# Single-residue swaps in a nanobody designed against a DUF3870 protein

The starting design is a 117-residue nanobody, modelled with its three binding loops (CDR1, CDR2 and CDR3) lying across the β-strands of its target, a DUF3870 domain-containing protein from Bacillales.

Target sequence: MKTDDTILVTGFAQGPKGTTVYETYKTIGVVLVINTKTGVIEDAQFTVLTDLMDTYISSLVRGYDTKDGIAPLLEKVKKHCLVPSQGAVVQAIRSAWDRYQESRIKV

Starting nanobody: QLQLVESGGGLVQAGGSMRLSCAASGFSFIAGMGWHRQAPGKQRELVAKILVRYIVQDDSVKGRFTISRDNTKNTVYLQMNSLKVEDTAVYYCAAIAIEDGGLYNYWGQGTQVTVSS

Co-folded model of the target and the binder:
């Protein structure tokens, strides 16, 4: 049997009006791969970003320990991701994070 | 139409090698791809999967099987080396994709792998 301690969670946010993301897709999405035993984000992928942007932003998120809370993660993304869609990227991450926290509270 | 098409299965002698391929078409966004197998009388079990770039692999195939993905072709591969009779099974391609805001699992029809002693 596999040792599968991972989950996938998604989050979405509307892209900023007047950007290619908004005019083409309306939303930005993220998938987080989270190790449920360690609480570490093992990988991430963003929808509708260029391969370069997806690879770069995913590298900022990969390895983050969710037990440290969301604020340091979002500050890192804001500091290093200086693009018009930054707000949507941040909000998509927050949305996926909230989905992960909900899954841990299940009764 | 969403499709997963496996190829590469067949008959092989123990100790031999085989490569499975699975091509995905019609999907908007594939978050993960992988392989499961089902031997006669057994439950379907995970062999290996890639979630974005993170690999999960069953311990029984570590060192013998390698999973890889070609994102430009939406294709996942399973290189199987040092095959054993107990690897005999139907191998199913699986994909985890985002559709209409949700995550869904999709399965191929399966390909038979038979390892003879």
């Amino acid at each position: 049997m596999k040792t599968d301690d991972t989950i996938l969670v998604t989050g979405f946010a509307q892209g900023p009006k007047g950007t290619t993301v908004y005019e083409t897709y309306k939303t930005i999405g993220v998938v987080l791969v989270i190790n449920t035993k360690t609480g570490v984000i093992e990988d991430a992928q963003f929808t509708v970003l260029t391969d370069l942007m997806d690879t770069y932003i995913s590298s900022l998120v990969r390895g983050y320990d969710t037990k440290d809370g969301i604020a340091p993660l979002l500050e890192k993304v804001k500091k290093h991701c200086l693009v018009p869609s930054q707000g949507a990227v941040v909000q998509a991450i927050r949305s996926a994070w909230d989905r992960y926290q909900e899954s841990r509270i299940k009764v | 139409q969403l499709q997963l098409v496996e190829s590469g299965g067949g008959l092989v002698q123990a100790g031999g090698s085989m490569r499975l391929s699975c091509a995905a078409s019609g999907f908007s966004f594939i978050a993960g791809m992988g392989w499961h197998r089902q031997a006669p009388g057994k439950q379907r079990e995970l062999v290996a999967k890639i979630l974005v770039r993170y690999i999960v692999q069953d311990d029984s195939v570590k060192g013998r099987f390698t999973i890889s993905r070609d994102n430009t072709k939406n294709t996942v591969y399973l290189q199987m080396n040092s095959l054993k009779v107990e690897d005999t099974a139907v191998y199913y391609c699986a994909a985890i994709a985002i559709e209409d805001g949700g995550l869904y699992n999709y399965w191929g029809q399966g390909t038979q792998v038979t390892v003879s002693s």

Numbering is sequential along each chain and follows no antibody scheme. The binder's Phe29, Ala31, Leu51, Val52, Tyr54, Ile96, Ile98 and Leu103 cover a largely nonpolar patch around target Leu8, Phe12, Val31 and Val33. Binder Lys49 and Arg53 form salt bridges with target Asp4 and Asp43, respectively, while binder Leu46 and Asp58 meet target Lys2.

All structures and binding effects here are computed, and confirming them would take experiments. Each candidate carries one swap in the parent sequence, meaning the best binder so far.

1. Gly101Ala, in CDR3, leaves predicted affinity essentially unchanged. Glycine only grazes target Phe12, whereas the added methyl group rests against it. This small nonpolar contact apparently contributes too little to matter, and the parent sequence keeps glycine.

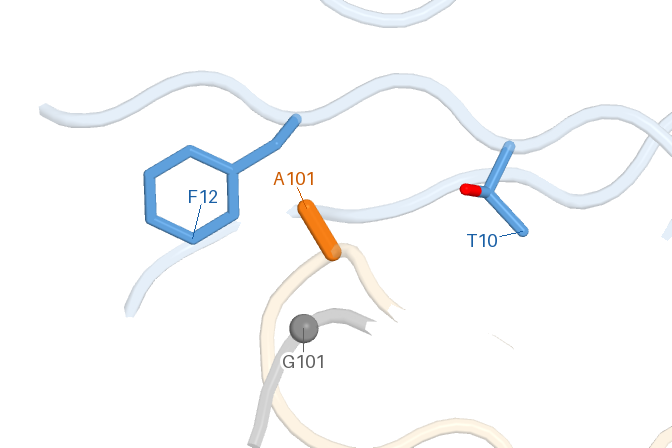
Gly101Ala beside target Thr10 and Phe12, with the old side chain in gray, the new one in orange and target residues in blue. Throughout, dashed lines are the polar contacts of just the one model drawn; the discussion ignores those that don't recur across predictions.

2. Phe29Tyr, in CDR1, is predicted to impair binding severely. The parent's ring lies against target Val31, Gln45 and Thr47, but the candidate cannot be placed reliably on the target. Tyrosine adds only a hydroxyl, which may lack room or a hydrogen-bond partner here. Phe29 stays.

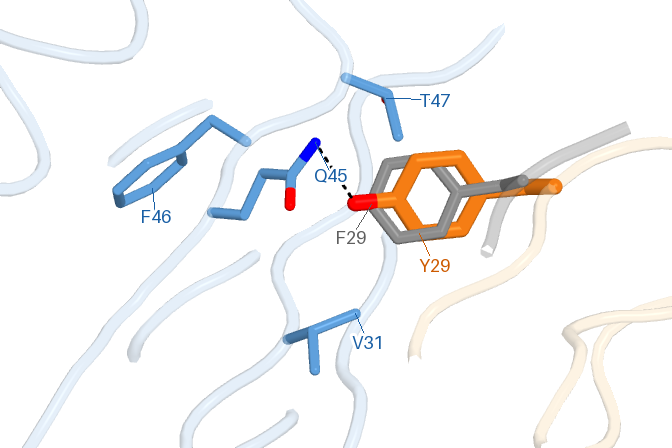
Phe29Tyr with target Val31, Gln45, Phe46 and Thr47.

3. Predicted affinity falls sharply with Asp58Glu in CDR2, and the swap is dropped. Aspartate sits against Lys2 in the target's N-terminal loop. Glutamate keeps the charge and adds one methylene, yet gives no dependable bound model. The original contact does not explain so large a loss.

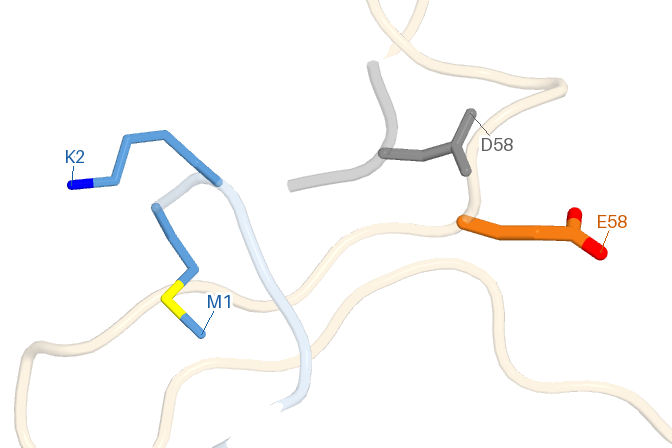
Asp58Glu near target Met1 and Lys2.

4. The CDR3 swap Ile98Thr is predicted to diminish binding greatly. Isoleucine touches target Thr10, Phe12 and Val31, while the position of threonine is uncertain. A smaller, more polar side chain probably covers this hydrophobic surface poorly, and Ile98 is retained.

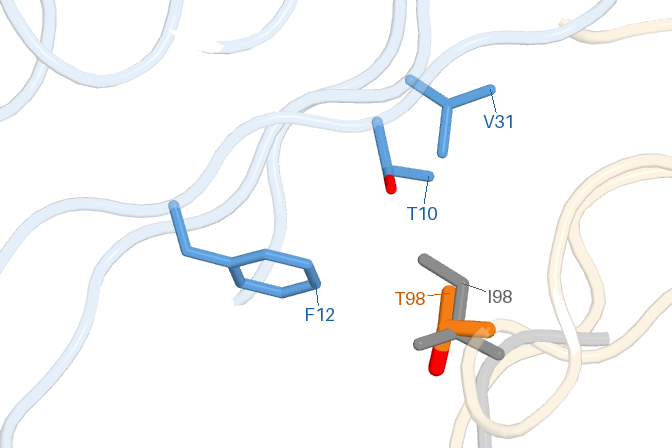
Ile98Thr, overlaid on the parent's pose, with target Thr10, Phe12 and Val31.

5. With Leu51Val in CDR2, predicted affinity falls steeply. Leucine nestles against target Leu8 and Val33, and the candidate has no well-defined docking. Valine is also nonpolar, but it is shorter and branches nearer the backbone, suggesting that shape matters here. The parent sequence stands.

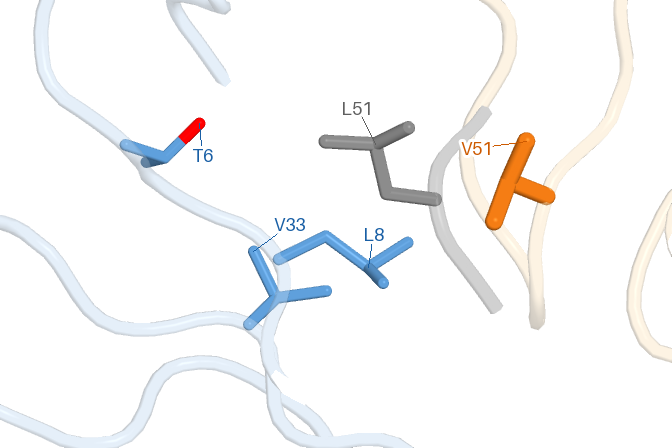
Leu51Val facing target Thr6, Leu8 and Val33.

6. Ala31Gly, in CDR1, is predicted to impair binding substantially and is set aside. It removes the methyl group that meets target Val31, and no trustworthy complex emerges. Glycine also loosens the backbone, so both lost packing and a more mobile loop could contribute.

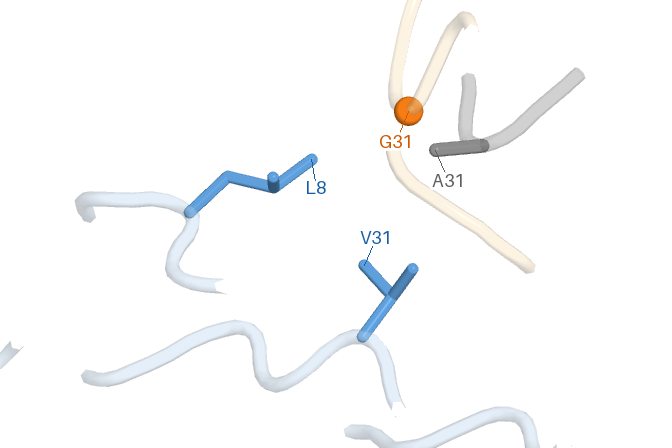
Ala31Gly alongside target Leu8 and Val31.

7. Asp58Phe is predicted to diminish binding drastically. An aromatic ring replaces the acid next to target Lys2, and the bound arrangement becomes uncertain. Since glutamate also fares badly, lost charge cannot account for both results. This CDR2 position may need a short side chain, and Asp58 remains.

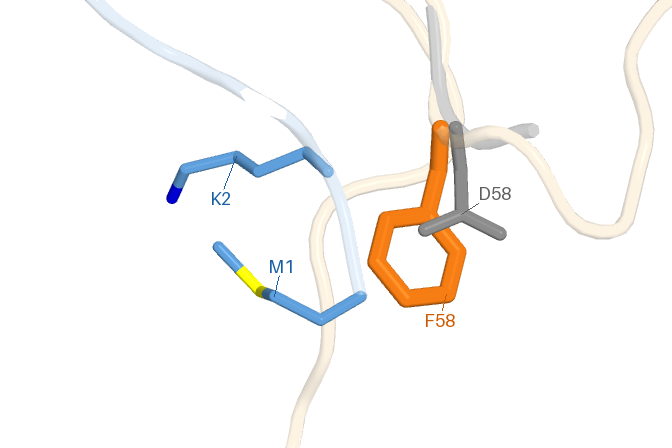
Asp58Phe, superimposed on the parent's pose, near target Met1 and Lys2.

8. Predicted affinity falls far below the parent's with Leu103Phe in CDR3. Leucine rests on Leu8 and Thr10, which project from the same side of one target strand. The candidate's contacts cannot be assigned, but a rigid ring may be too bulky for that space. Leucine is kept.

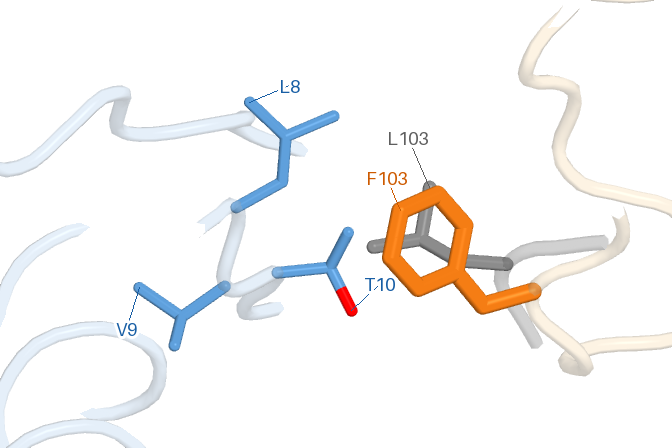
Leu103Phe, placed on the parent's pose, with target Leu8, Val9 and Thr10.

9. Leu51Met is predicted to impair binding heavily, so the parent sequence is unchanged. Methionine has roughly leucine's volume, yet yields no reliable fit against target Leu8 and Val33. Its flexible, unbranched chain may fail to reproduce leucine's outline, in keeping with the valine result.

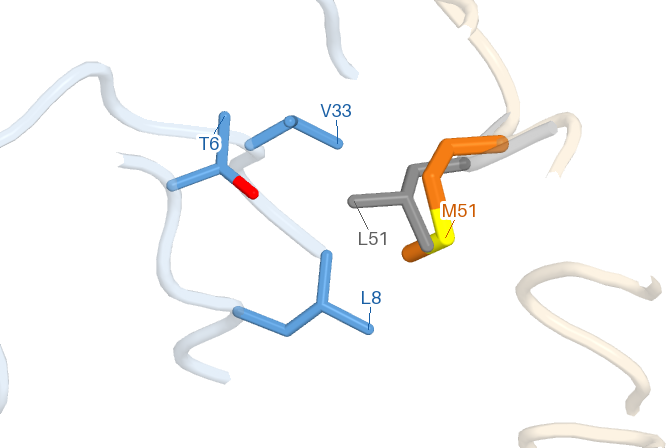
Leu51Met, overlaid on the parent's pose, with target Thr6, Leu8 and Val33.

10. Phe29Gly brings a large fall in predicted affinity and is discarded. Nothing remains of the side chain that covers target Val31, Gln45 and Thr47, and the nanobody's placement is unresolved. The ring probably helps anchor CDR1, although added backbone flexibility could also play a part.

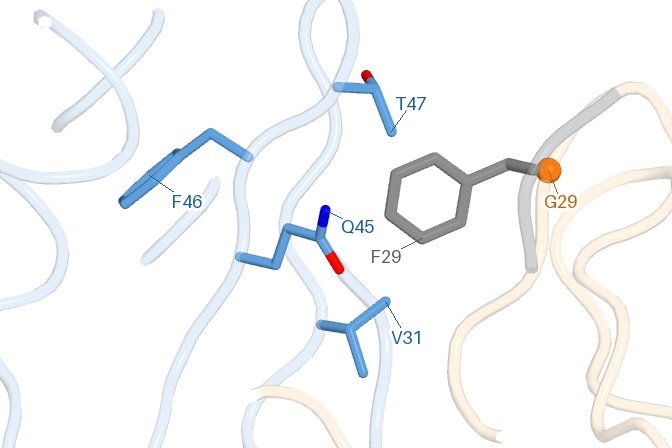
Phe29Gly, set on the parent's pose, with target Val31, Gln45, Phe46 and Thr47.

11. At the same position, Phe29Glu is predicted to diminish binding severely. No credible bound model results, but in the parent's geometry a carboxylate would lie near target Val31, where shedding water would be costly. Together with tyrosine and glycine, this points to a preference for a large, fully nonpolar group. Phe29 is retained.

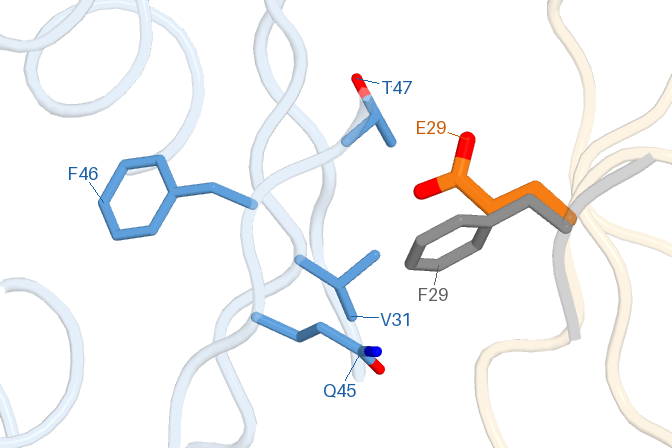
Phe29Glu, superimposed on the parent's pose, with target Val31, Gln45, Phe46 and Thr47.

12. For Val52Tyr in CDR2, predicted affinity falls sharply. Valine fits between target Val33 and the strand segment Asp43, Ala44 and Gln45. Tyrosine has no settled placement, plausibly because its ring crowds these strands and pushes the loop away. Valine stays.

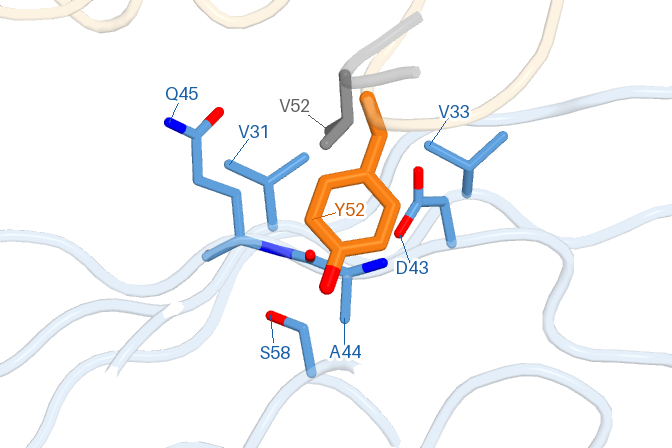
Val52Tyr among target Val31, Val33, Asp43, Ala44, Gln45 and Ser58.

13. Leu51Trp is predicted to impair binding greatly and is not carried forward. The indole may overfill the space beside target Leu8 and Val33, though its contacts are uncertain. Smaller, similar-sized and larger hydrophobic replacements all lose to leucine, which suggests a close steric match.

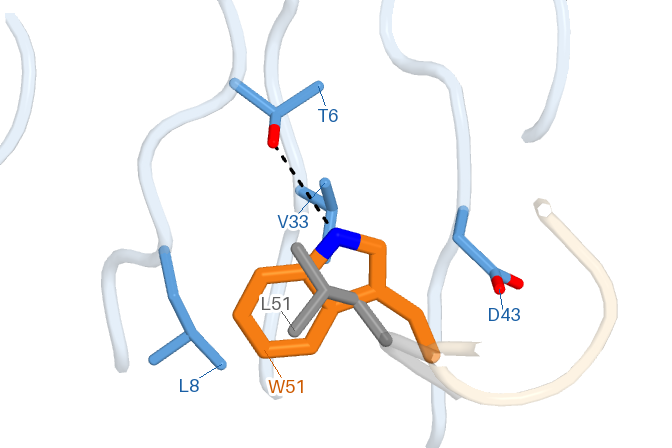
Leu51Trp with target Thr6, Leu8, Val33 and Asp43.

14. The CDR2 swap Arg53Ser is predicted to diminish binding by a wide margin. Arginine lies against target Asp43, engaging it through a salt bridge and a hydrogen bond from the binder's backbone. It also hydrogen-bonds to the backbone of target Ala44. Serine, short and neutral, gives no dependable complex. Arginine's interactions appear to outweigh any repulsion from nearby target Arg62, and it is kept.

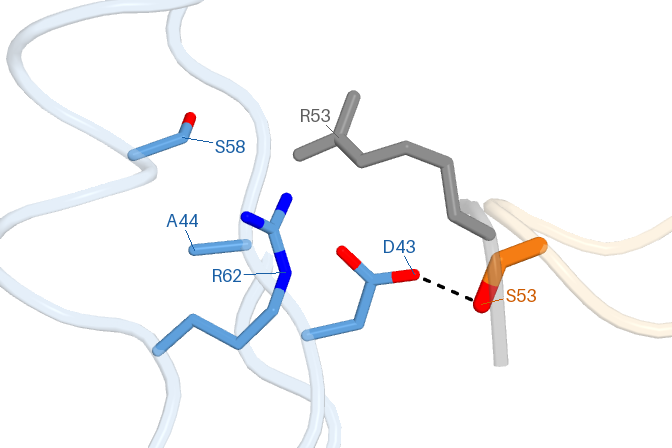
Arg53Ser near target Asp43, Ala44, Ser58 and Arg62.

15. Ala31Pro, in CDR1, is predicted to improve binding. Proline meets target Val31 as alanine does, while binder Ile98 loses touch with target Phe12, so the contacts alone do not explain the gain. Proline may hold the loop in a suitable shape or fill the space more fully, and either would fit the loss with glycine. This candidate becomes the parent sequence.

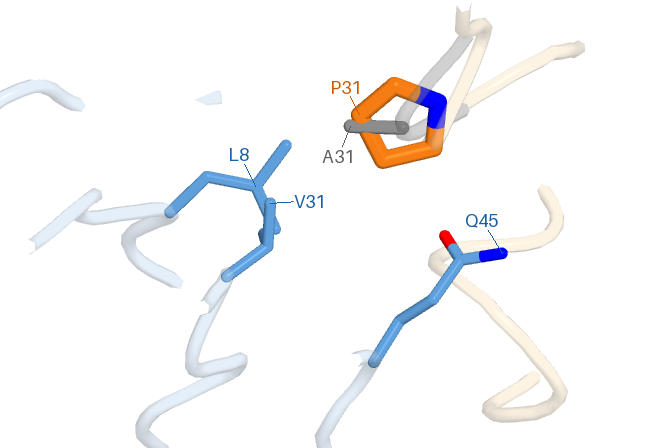
Ala31Pro beside target Leu8, Val31 and Gln45.

16. With Gly101Glu in CDR3, predicted affinity rises. The parent's glycine only brushes target Thr10 and Phe12, whereas glutamate lies against Phe12, and binder Ile98 regains its own contact with that residue. No salt bridge appears, so the benefit may come from glutamate's methylene groups or from a shift in the loop. Alanine also reaches Phe12 without a gain, but that candidate lacks Pro31, which makes the comparison indirect. Glu101 joins Pro31 in the parent sequence.

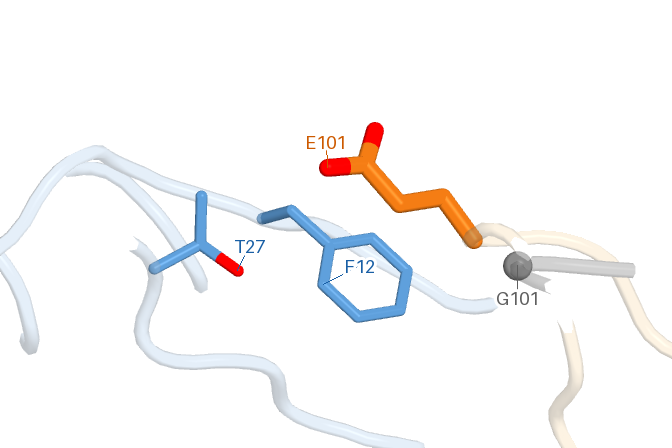
Gly101Glu with target Phe12 and Thr27.

17. Ile98Gln, in CDR3, is predicted to impair binding severely and is rejected. Isoleucine in this parent touches target Thr10 and Phe12, while the glutamine candidate cannot be positioned with confidence. As with threonine, a polar group seems a poor substitute for branched hydrocarbon beside the target's aromatic ring.

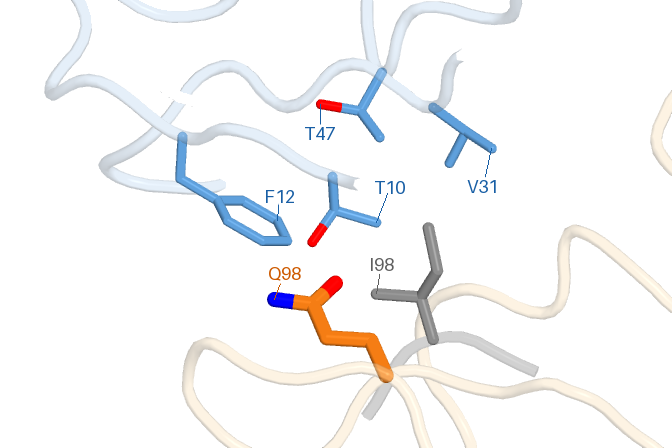
Ile98Gln with target Thr10, Phe12, Val31 and Thr47.

The best design is candidate 16, which combines Ala31Pro and Gly101Glu. Its predicted binding is far better than that of the starting design, and its interface is modelled with moderate confidence.

Final nanobody: QLQLVESGGGLVQAGGSMRLSCAASGFSFIPGMGWHRQAPGKQRELVAKILVRYIVQDDSVKGRFTISRDNTKNTVYLQMNSLKVEDTAVYYCAAIAIEDEGLYNYWGQGTQVTVSS

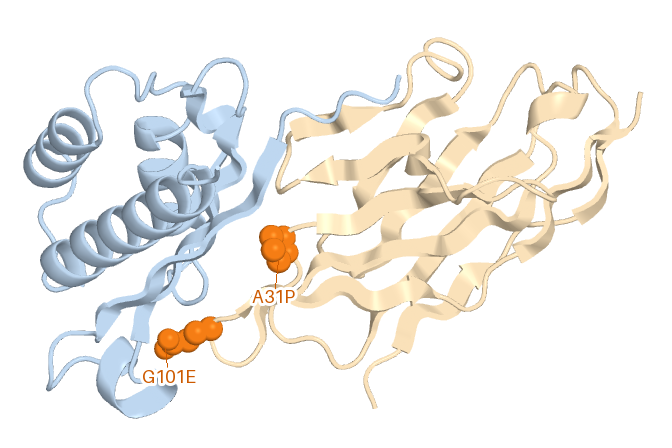
The final complex, with the target in pale blue, the binder in pale orange and the side chains introduced by Ala31Pro and Gly101Glu as orange spheres.

Against this target, the predictions favor closely fitted nonpolar side chains over the strands. These are leucine at binder position 51 against target Leu8 and Val33, compact valine at 52 against target Val33 and Asp43 to Gln45, and phenylalanine at 29 beside target Gln45 and Thr47. In CDR3, branched aliphatic residues at 98 and 103 cover target Leu8, Thr10 and Phe12. Binder Arg53 supplies a polar anchor at target Asp43 and Ala44. Binder Lys49, Tyr54 and Ile96 also keep their contacts, although no swap tests them.

The predicted gains come where the starting side chain is tiny or absent, with proline favored at binder position 31 beside target Val31, and glutamate at 101 beside target Phe12. The swaps to avoid are glycine at 29 or 31, polar groups at 29 or 98, aromatic bulk at 51, 52 or 103, serine at 53, and even conservative changes at 51. Binder Asp58 is also best left alone, though the reason is unclear, since its contact with target Lys2 is absent from the final model.